# Substitutions in a minibinder against a bacterial ArsR family regulator

Target, a bacterial ArsR family transcriptional regulator: MLEGVLGNINKERVLVYLIARGDGYPREIAAFFNAPLTPIQKQAENLESAGVLYSRFVGRSRVYALNPRCVYINELTALINRILEFYPEDIYDALMNNRRRPRKPEKPLKLTRANG

Starting binder: DEIKYLKKLFKESYEIGKKILEKVKKYKDPDIQEDLLAQIKFAKEYFEKILKDIEDNDDDDGEKIKKYLSKYFIFFNFFLIKIILKYLQ

All structures and outcomes here are computed predictions that no experiment has checked.

## 1. S70→R/I81→T

The interaction between the target and the S70→R/I81→T variant is predicted to suffer relative to the template (the best design so far, here the starting binder). Binder position 70 packs against target F86 as either serine or arginine. I81, in helix 3, sits among target L6, L76, L79 and I80, whereas threonine reaches only L6 and L76. A smaller, polar side chain probably fills this hydrophobic patch poorly. Neither substitution is kept.

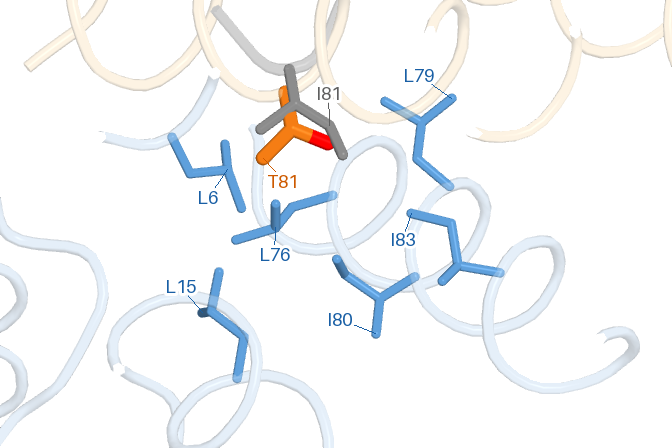
I81→T near target L6, L76, L79 and I80, with the old side chain gray, the new one orange and target residues blue. In every panel, a dashed line is a polar contact in that particular model; some don't hold up in repeat predictions, and the text doesn't count them.

## 2. S70→F/I84→Y

It would seem that S70→F/I84→Y leaves predicted affinity far lower, and the template stands. In the template, S70 touches target F86 and I84 fits against target Y72, E75 and L76. The variant has no reliable pose. Either new ring could be too bulky for its place on helix 3.

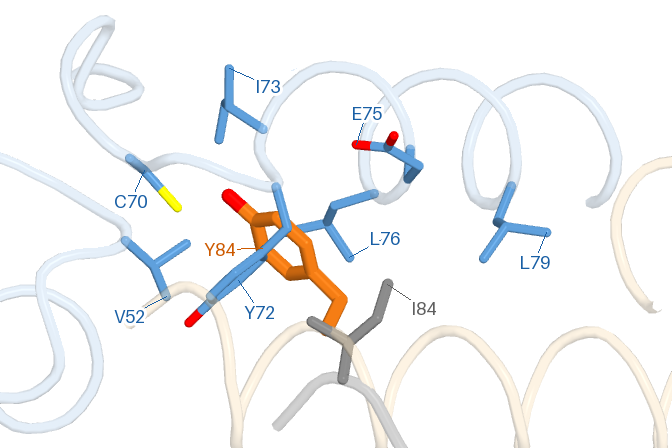
I84→Y laid onto the earlier design's pose, near target Y72, E75 and L76.

## 3. S13→D/L85→H

In terms of predicted binding, S13→D/L85→H makes the binder far inferior to the template, so the pair is dropped. S13 only grazes target L79 and R82, and L85 only grazes target K11 and V52. Such light contacts do not explain why the variant cannot be placed with confidence.

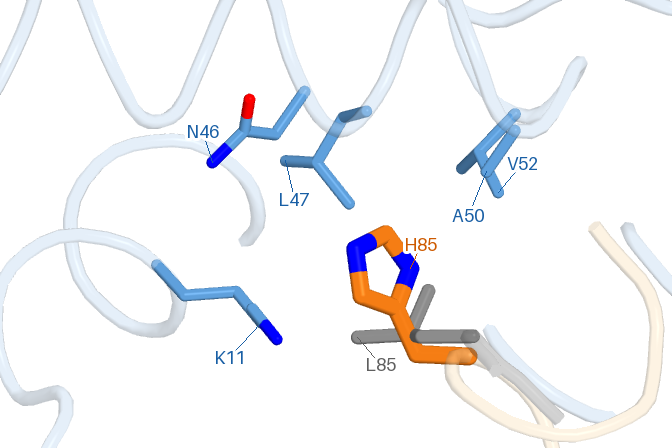
L85→H near target K11, L47, A50 and V52.

## 4. N77→F/I84→V

Once N77→F/I84→V is made, the modelled interaction is severely undermined, and the template stays. N77 normally lies against target L79 and I83, and I84 against target Y72, E75 and L76. No dependable pose emerges. Phenylalanine may crowd its site, or the shorter valine may leave a gap.

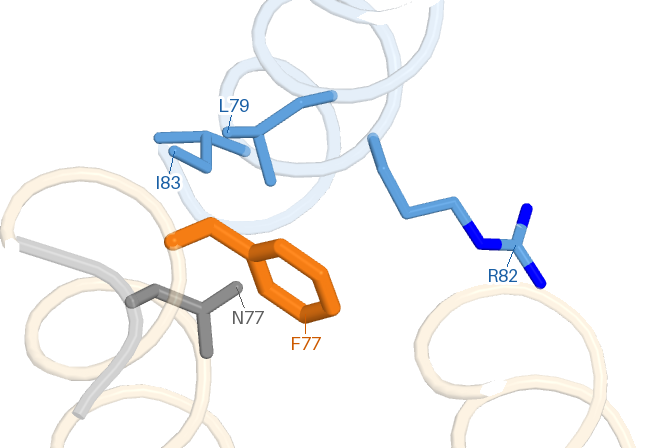
N77→F beside target L79, R82 and I83.

## 5. S13→D/S70→R

The interaction with the S13→D/S70→R variant is predicted to benefit, and this becomes the template. Where S13 in helix 1 hardly reached the target, aspartate packs against target R82 and forms a salt bridge with it. Binder N77 now touches R82 too, while R70 keeps the contact with target F86.

The new charge pair is a plausible cause, though neither substitution is tested alone. Each appeared in an earlier losing design, which casts suspicion on their partners there, I81→T and L85→H.

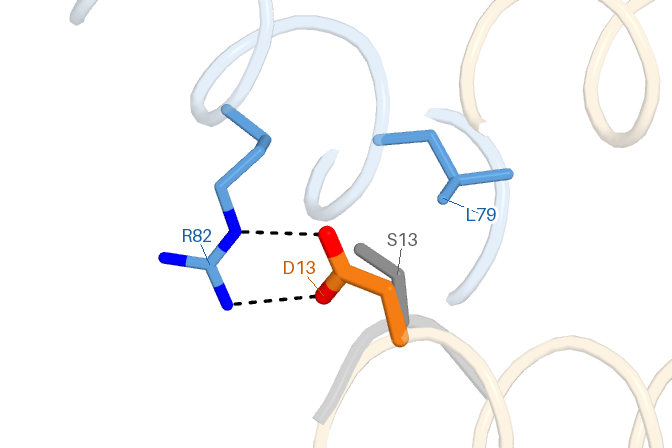
S13→D beside target L79 and R82.

## 6. N77→L/F78→G

It would seem that N77→L/F78→G leaves predicted affinity higher, so both substitutions join the template. Leucine keeps the asparagine's contacts with target R82 and I83, and its nonpolar side chain may better suit the isoleucine and the arginine's hydrocarbon stem.

F78 packed against target V5, L6, E12 and I83, while glycine merely brushes target L2, V5 and L6. Binder K82 gains target V5, and binder I81 loses target I80. Removing the ring might relieve crowding, or it might be a cost that the leucine outweighs.

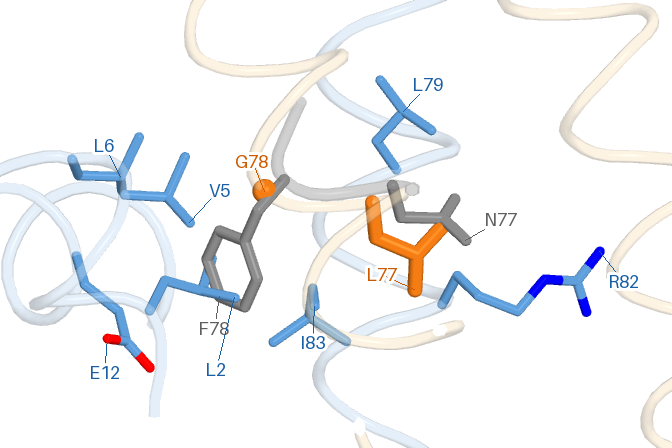
N77→L and F78→G near target L2, V5, L6, R82 and I83.

## 7. D13→E/L80→F

For binding the target, D13→E/L80→F presumably makes the binder far inferior to the template, which is retained. Glutamate has the same charge as D13, yet loses the salt bridge to target R82 and finds no steady contact, so side-chain length may matter. F80 still touches target L79, as leucine did. Binder V24 and I81 pick up target Y72 and I80 respectively, but binder L6 loses target F86, suggesting a shift across the interface.

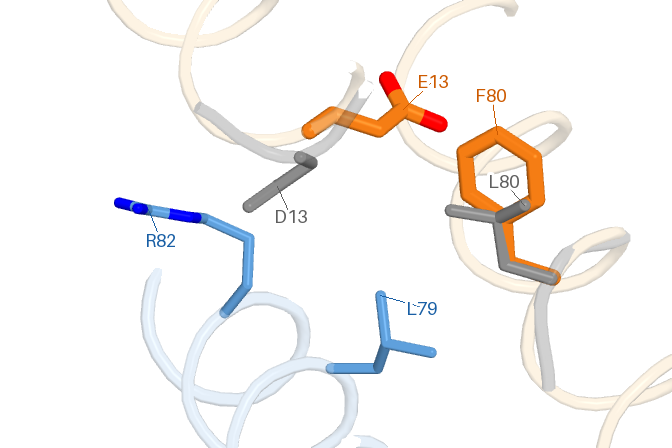
D13→E and L80→F with target L79 and R82.

## 8. I74→L/K82→N

Once I74→L/K82→N is made, the predicted interaction is preserved at about the template's level, and the pair is not adopted. L74 keeps target F86 but gives up target M1. N82 only skims target L6, where lysine rested on target V5, and binder F75 also loses V5. Meanwhile, binder D13 gains target L79 and binder I81 gains target I83. The contacts near the target's N-terminus may be dispensable, or these gains may offset them.

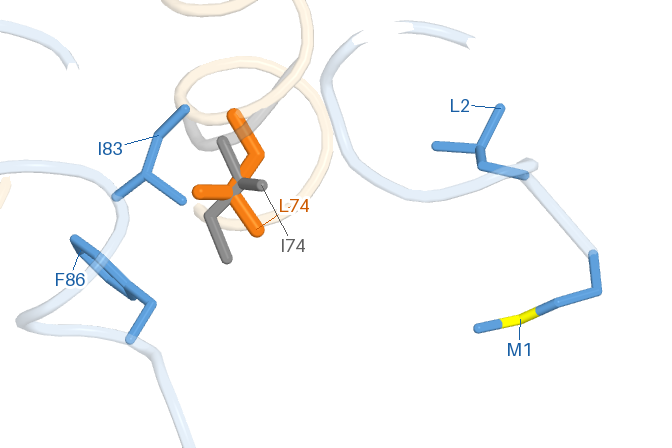
I74→L near target M1, L2, I83 and F86.

## 9. L77→D/I84→V

The interaction with the L77→D/I84→V variant is expected to suffer badly, leaving the template unchanged. With no credible pose, neither L77's packing on target R82 and I83 nor I84's on target Y72, E75 and L76 has a counterpart. Aspartate could in principle pair with R82, but burying it beside I83 would be costly. I84→V also appeared in design 4 and may contribute to both losses.

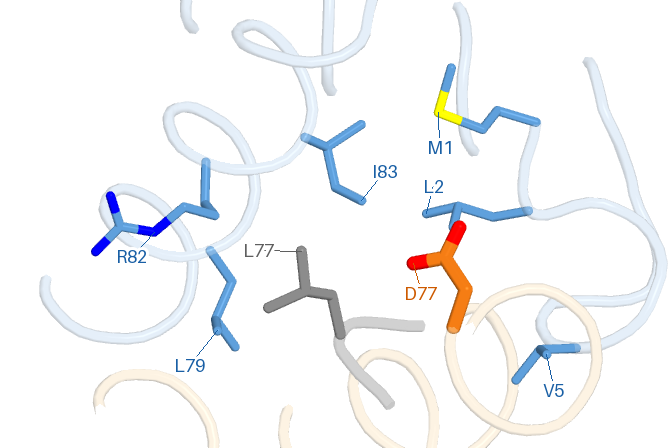
L77→D laid onto the earlier design's pose, near target L79, R82 and I83.

## 10. I16→L/I20→Y

It would seem that I16→L/I20→Y leaves computed affinity much lower, and both are discarded. These isoleucines lie a turn apart on helix 1, with I16 against target E75 and L79, and I20 against E75. The variant's placement is uncertain. Leucine branches differently and tyrosine is much larger, so either might spoil a close fit.

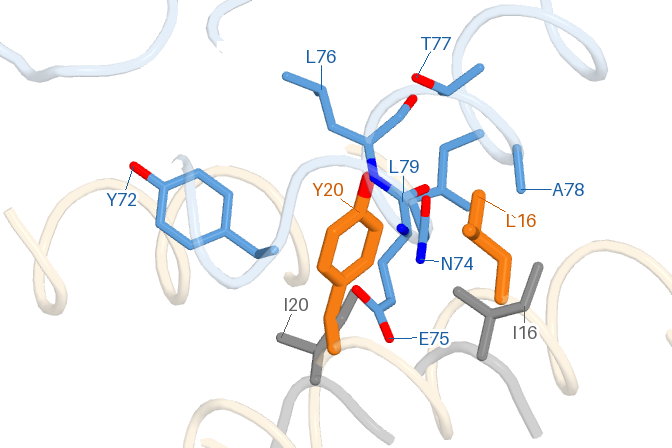
I16→L and I20→Y laid onto the earlier design's pose, near target Y72, E75, A78 and L79.

## 11. E12→K/I20→N

In predicted binding, E12→K/I20→N puts the binder far below the template, which stays. Binder E12 forms a salt bridge with target R82, which lysine would tend to repel. Asparagine replaces I20's nonpolar surface against target E75 with a polar amide. Either could be harmful, but there is no trustworthy pose to confirm it.

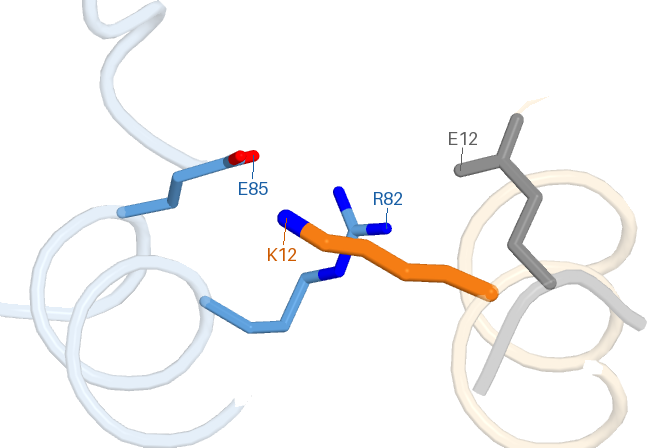
E12→K laid onto the earlier design's pose, near target R82 and E85.

## 12. L88→M/Q89→E

With L88→M/Q89→E, the modelled interaction remains about as in the template, so neither is carried forward. In the binder's C-terminal loop, methionine extends L88's contact with target Y72 to target A50, V52 and C70. Q89 packed on target A50, whereas glutamate only brushes S49 and A50. Binder V24 also gains target Y72. Extra contacts bring no clear advantage, perhaps because a chain end is mobile.

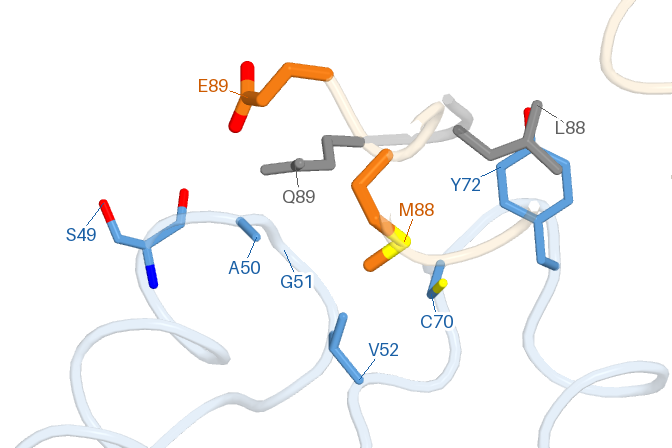
L88→M and Q89→E near target S49, A50, V52, C70 and Y72.

## 13. F73→L/L80→I

The interaction with the F73→L/L80→I variant is predicted to suffer greatly, and the template holds. F73 spans target R82 and F86, but leucine reaches only F86. I80 retains leucine's contact with target L79. Although binder I81 gains target I83, binder L6, I74 and F75 lose target F86, M1 and V5 respectively. The flat ring may help seat this end of the interface, though the change in branching at 80 could also disturb it.

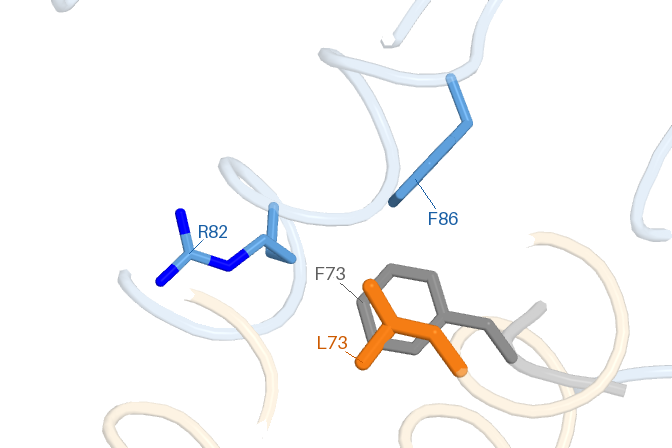
F73→L beside target R82 and F86.

## 14. L9→G/E12→R

It would seem that L9→G/E12→R leaves predicted affinity lower, so the pair is set aside. L9 covered target R82 and F86, while glycine scarcely reaches R82. Binder R12 forms a salt bridge with target E85, but puts positive charge beside R82, the former partner of E12. Binder L6 loses target F86 and binder F73 loses R82. The new bridge, plus packing of binder I16 on target A78 and L77 on F86, apparently cannot compensate.

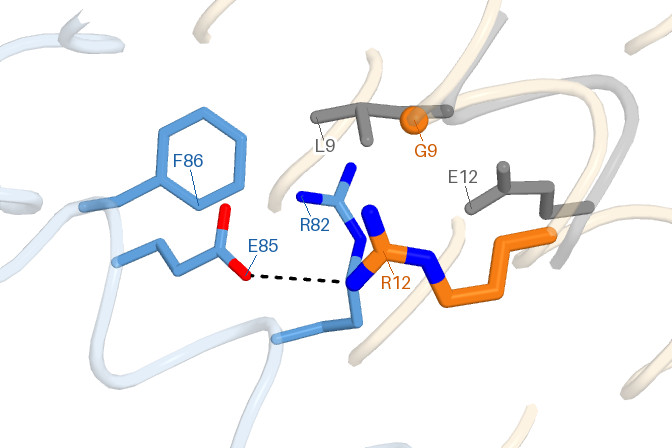
L9→G and E12→R near target R82, E85 and F86.

## 15. D13→Y/K23→R

As a binder of this target, the D13→Y/K23→R variant is predicted to be far inferior to the template and is not kept. Y13 packs on target L79 and R82 and hydrogen-bonds to R82 and the backbone of target A78, but gives up the salt bridge. R23 preserves lysine's hydrogen bond to the target V71 backbone and salt bridge to target E75, while losing its packing on Y72 and E75.

Binder Y5 gains a hydrogen bond to R82 and binder I81 regains target I80. However, binder E12 loses its bridge to R82, L9 loses target F86 and I16 loses target L79. The tyrosine may win its contacts at its neighbors' expense.

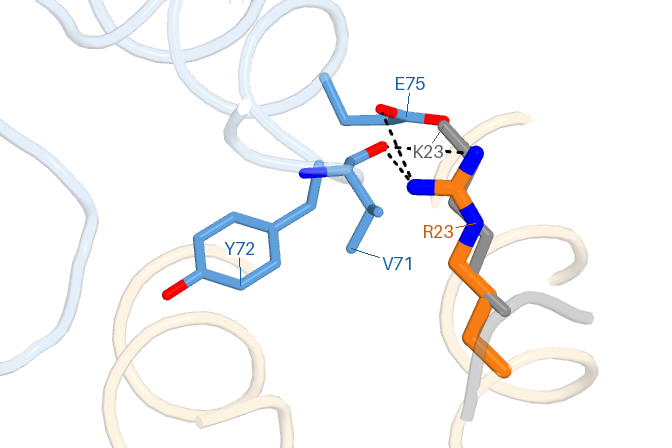
K23→R near target V71, Y72 and E75.

## 16. L6→R/I20→L

Once L6→R/I20→L is made, the predicted interaction is sharply undermined, and the template remains. Binder L6 rested on target F86 and I20 on target E75, but the variant has no convincing pose. Arginine brings charge to a hydrophobic contact, and even leucine may not reproduce isoleucine's fit.

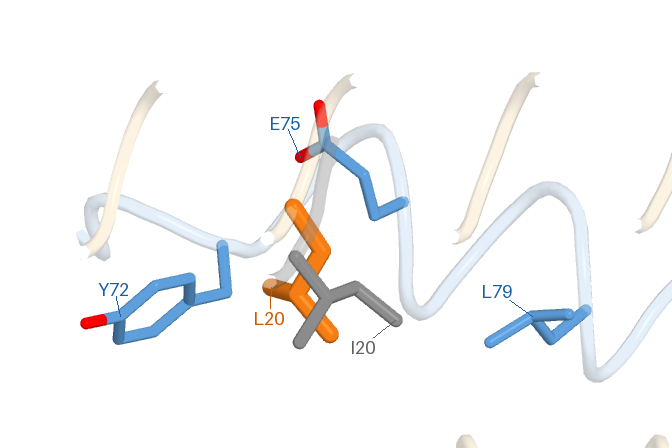
I20→L near target Y72, E75 and L79.

## 17. I20→V/L80→A

The interaction with the I20→V/L80→A variant is expected to suffer heavily, so neither is retained. Both trim side chains, one facing target E75 and the other target L79, and the complex can no longer be modelled confidently. Every replacement at 20 or 80 has accompanied a large predicted loss, suggesting that exact shape matters, although each came with a second substitution.

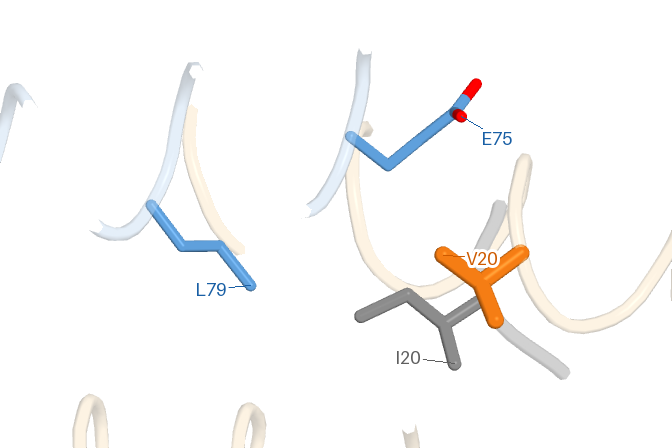
I20→V beside target E75 and L79.

## 18. L9→E/F75→M

It would seem that L9→E/F75→M leaves modelled affinity lower, and the template is kept. E9 trades leucine's packing on target R82 and F86 for a salt bridge to R82, but sits close to the like-charged target E85. M75 has no stable contact, whereas F75 touched target V5. Binder R70 gains a hydrogen bond to the F86 backbone, but binder E12 loses its R82 bridge, Y5 its hydrogen bond to E85, and binder L6 its contact with F86. The new bridge seems to displace an existing one.

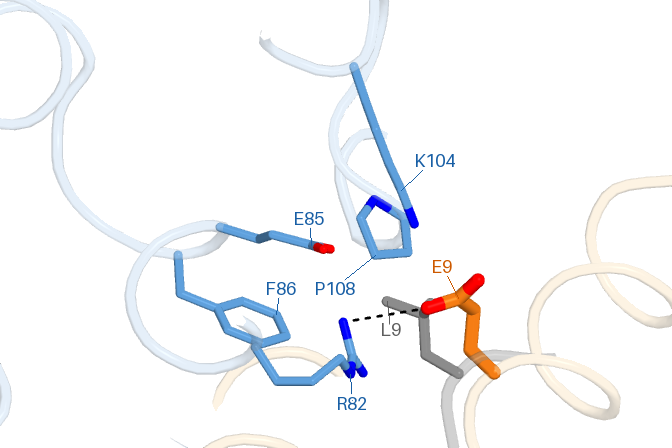
L9→E near target R82, E85 and F86.

## What the predictions favor

The best design overall is design 6, carrying S13→D/S70→R/N77→L/F78→G. It has a confidently modelled interface and is predicted to bind far better than the starting binder.

Final sequence: DEIKYLKKLFKEDYEIGKKILEKVKKYKDPDIQEDLLAQIKFAKEYFEKILKDIEDNDDDDGEKIKKYLRKYFIFFLGFLIKIILKYLQ

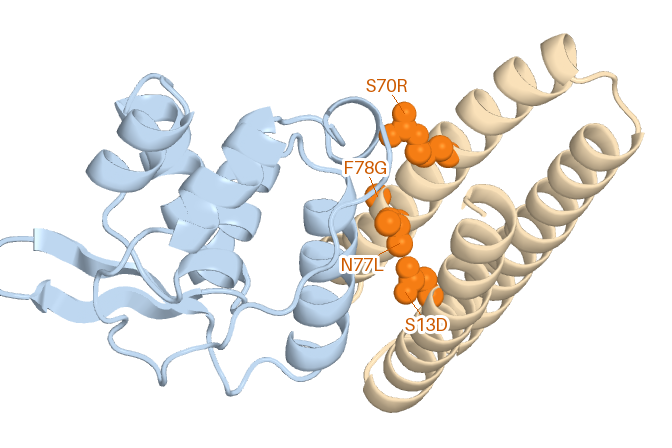
The final complex, with the target pale blue, the binder pale orange and the side chains that differ from the start as orange spheres.

Because substitutions came in pairs, preferences at single positions are inferences. The predictions favor closely fitted aliphatic side chains at binder I16, I20, L77, L80, I81 and I84, along the target helix running from E75 to I83. Around target F86 they favor hydrophobic binder L6 and L9 and aromatic F73, with R70 alongside.

Target R82 appears best served by acidic binder E12 and the short D13, with L9, F73 and L77 packing against it. Binder K23 pairs with target E75 and the V71 backbone, and binder Y5 hydrogen-bonds to target E85. Binder positions 74, 82, 88 and 89 look more forgiving, and 78 does not need its ring.

The predictions argue against positive charge at binder position 12, larger side chains at 13, glycine or acid at 9, and polar or reshaped residues in the central hydrophobic patch. They give little reward for a new contact that costs the binder those it already has around target R82 and F86.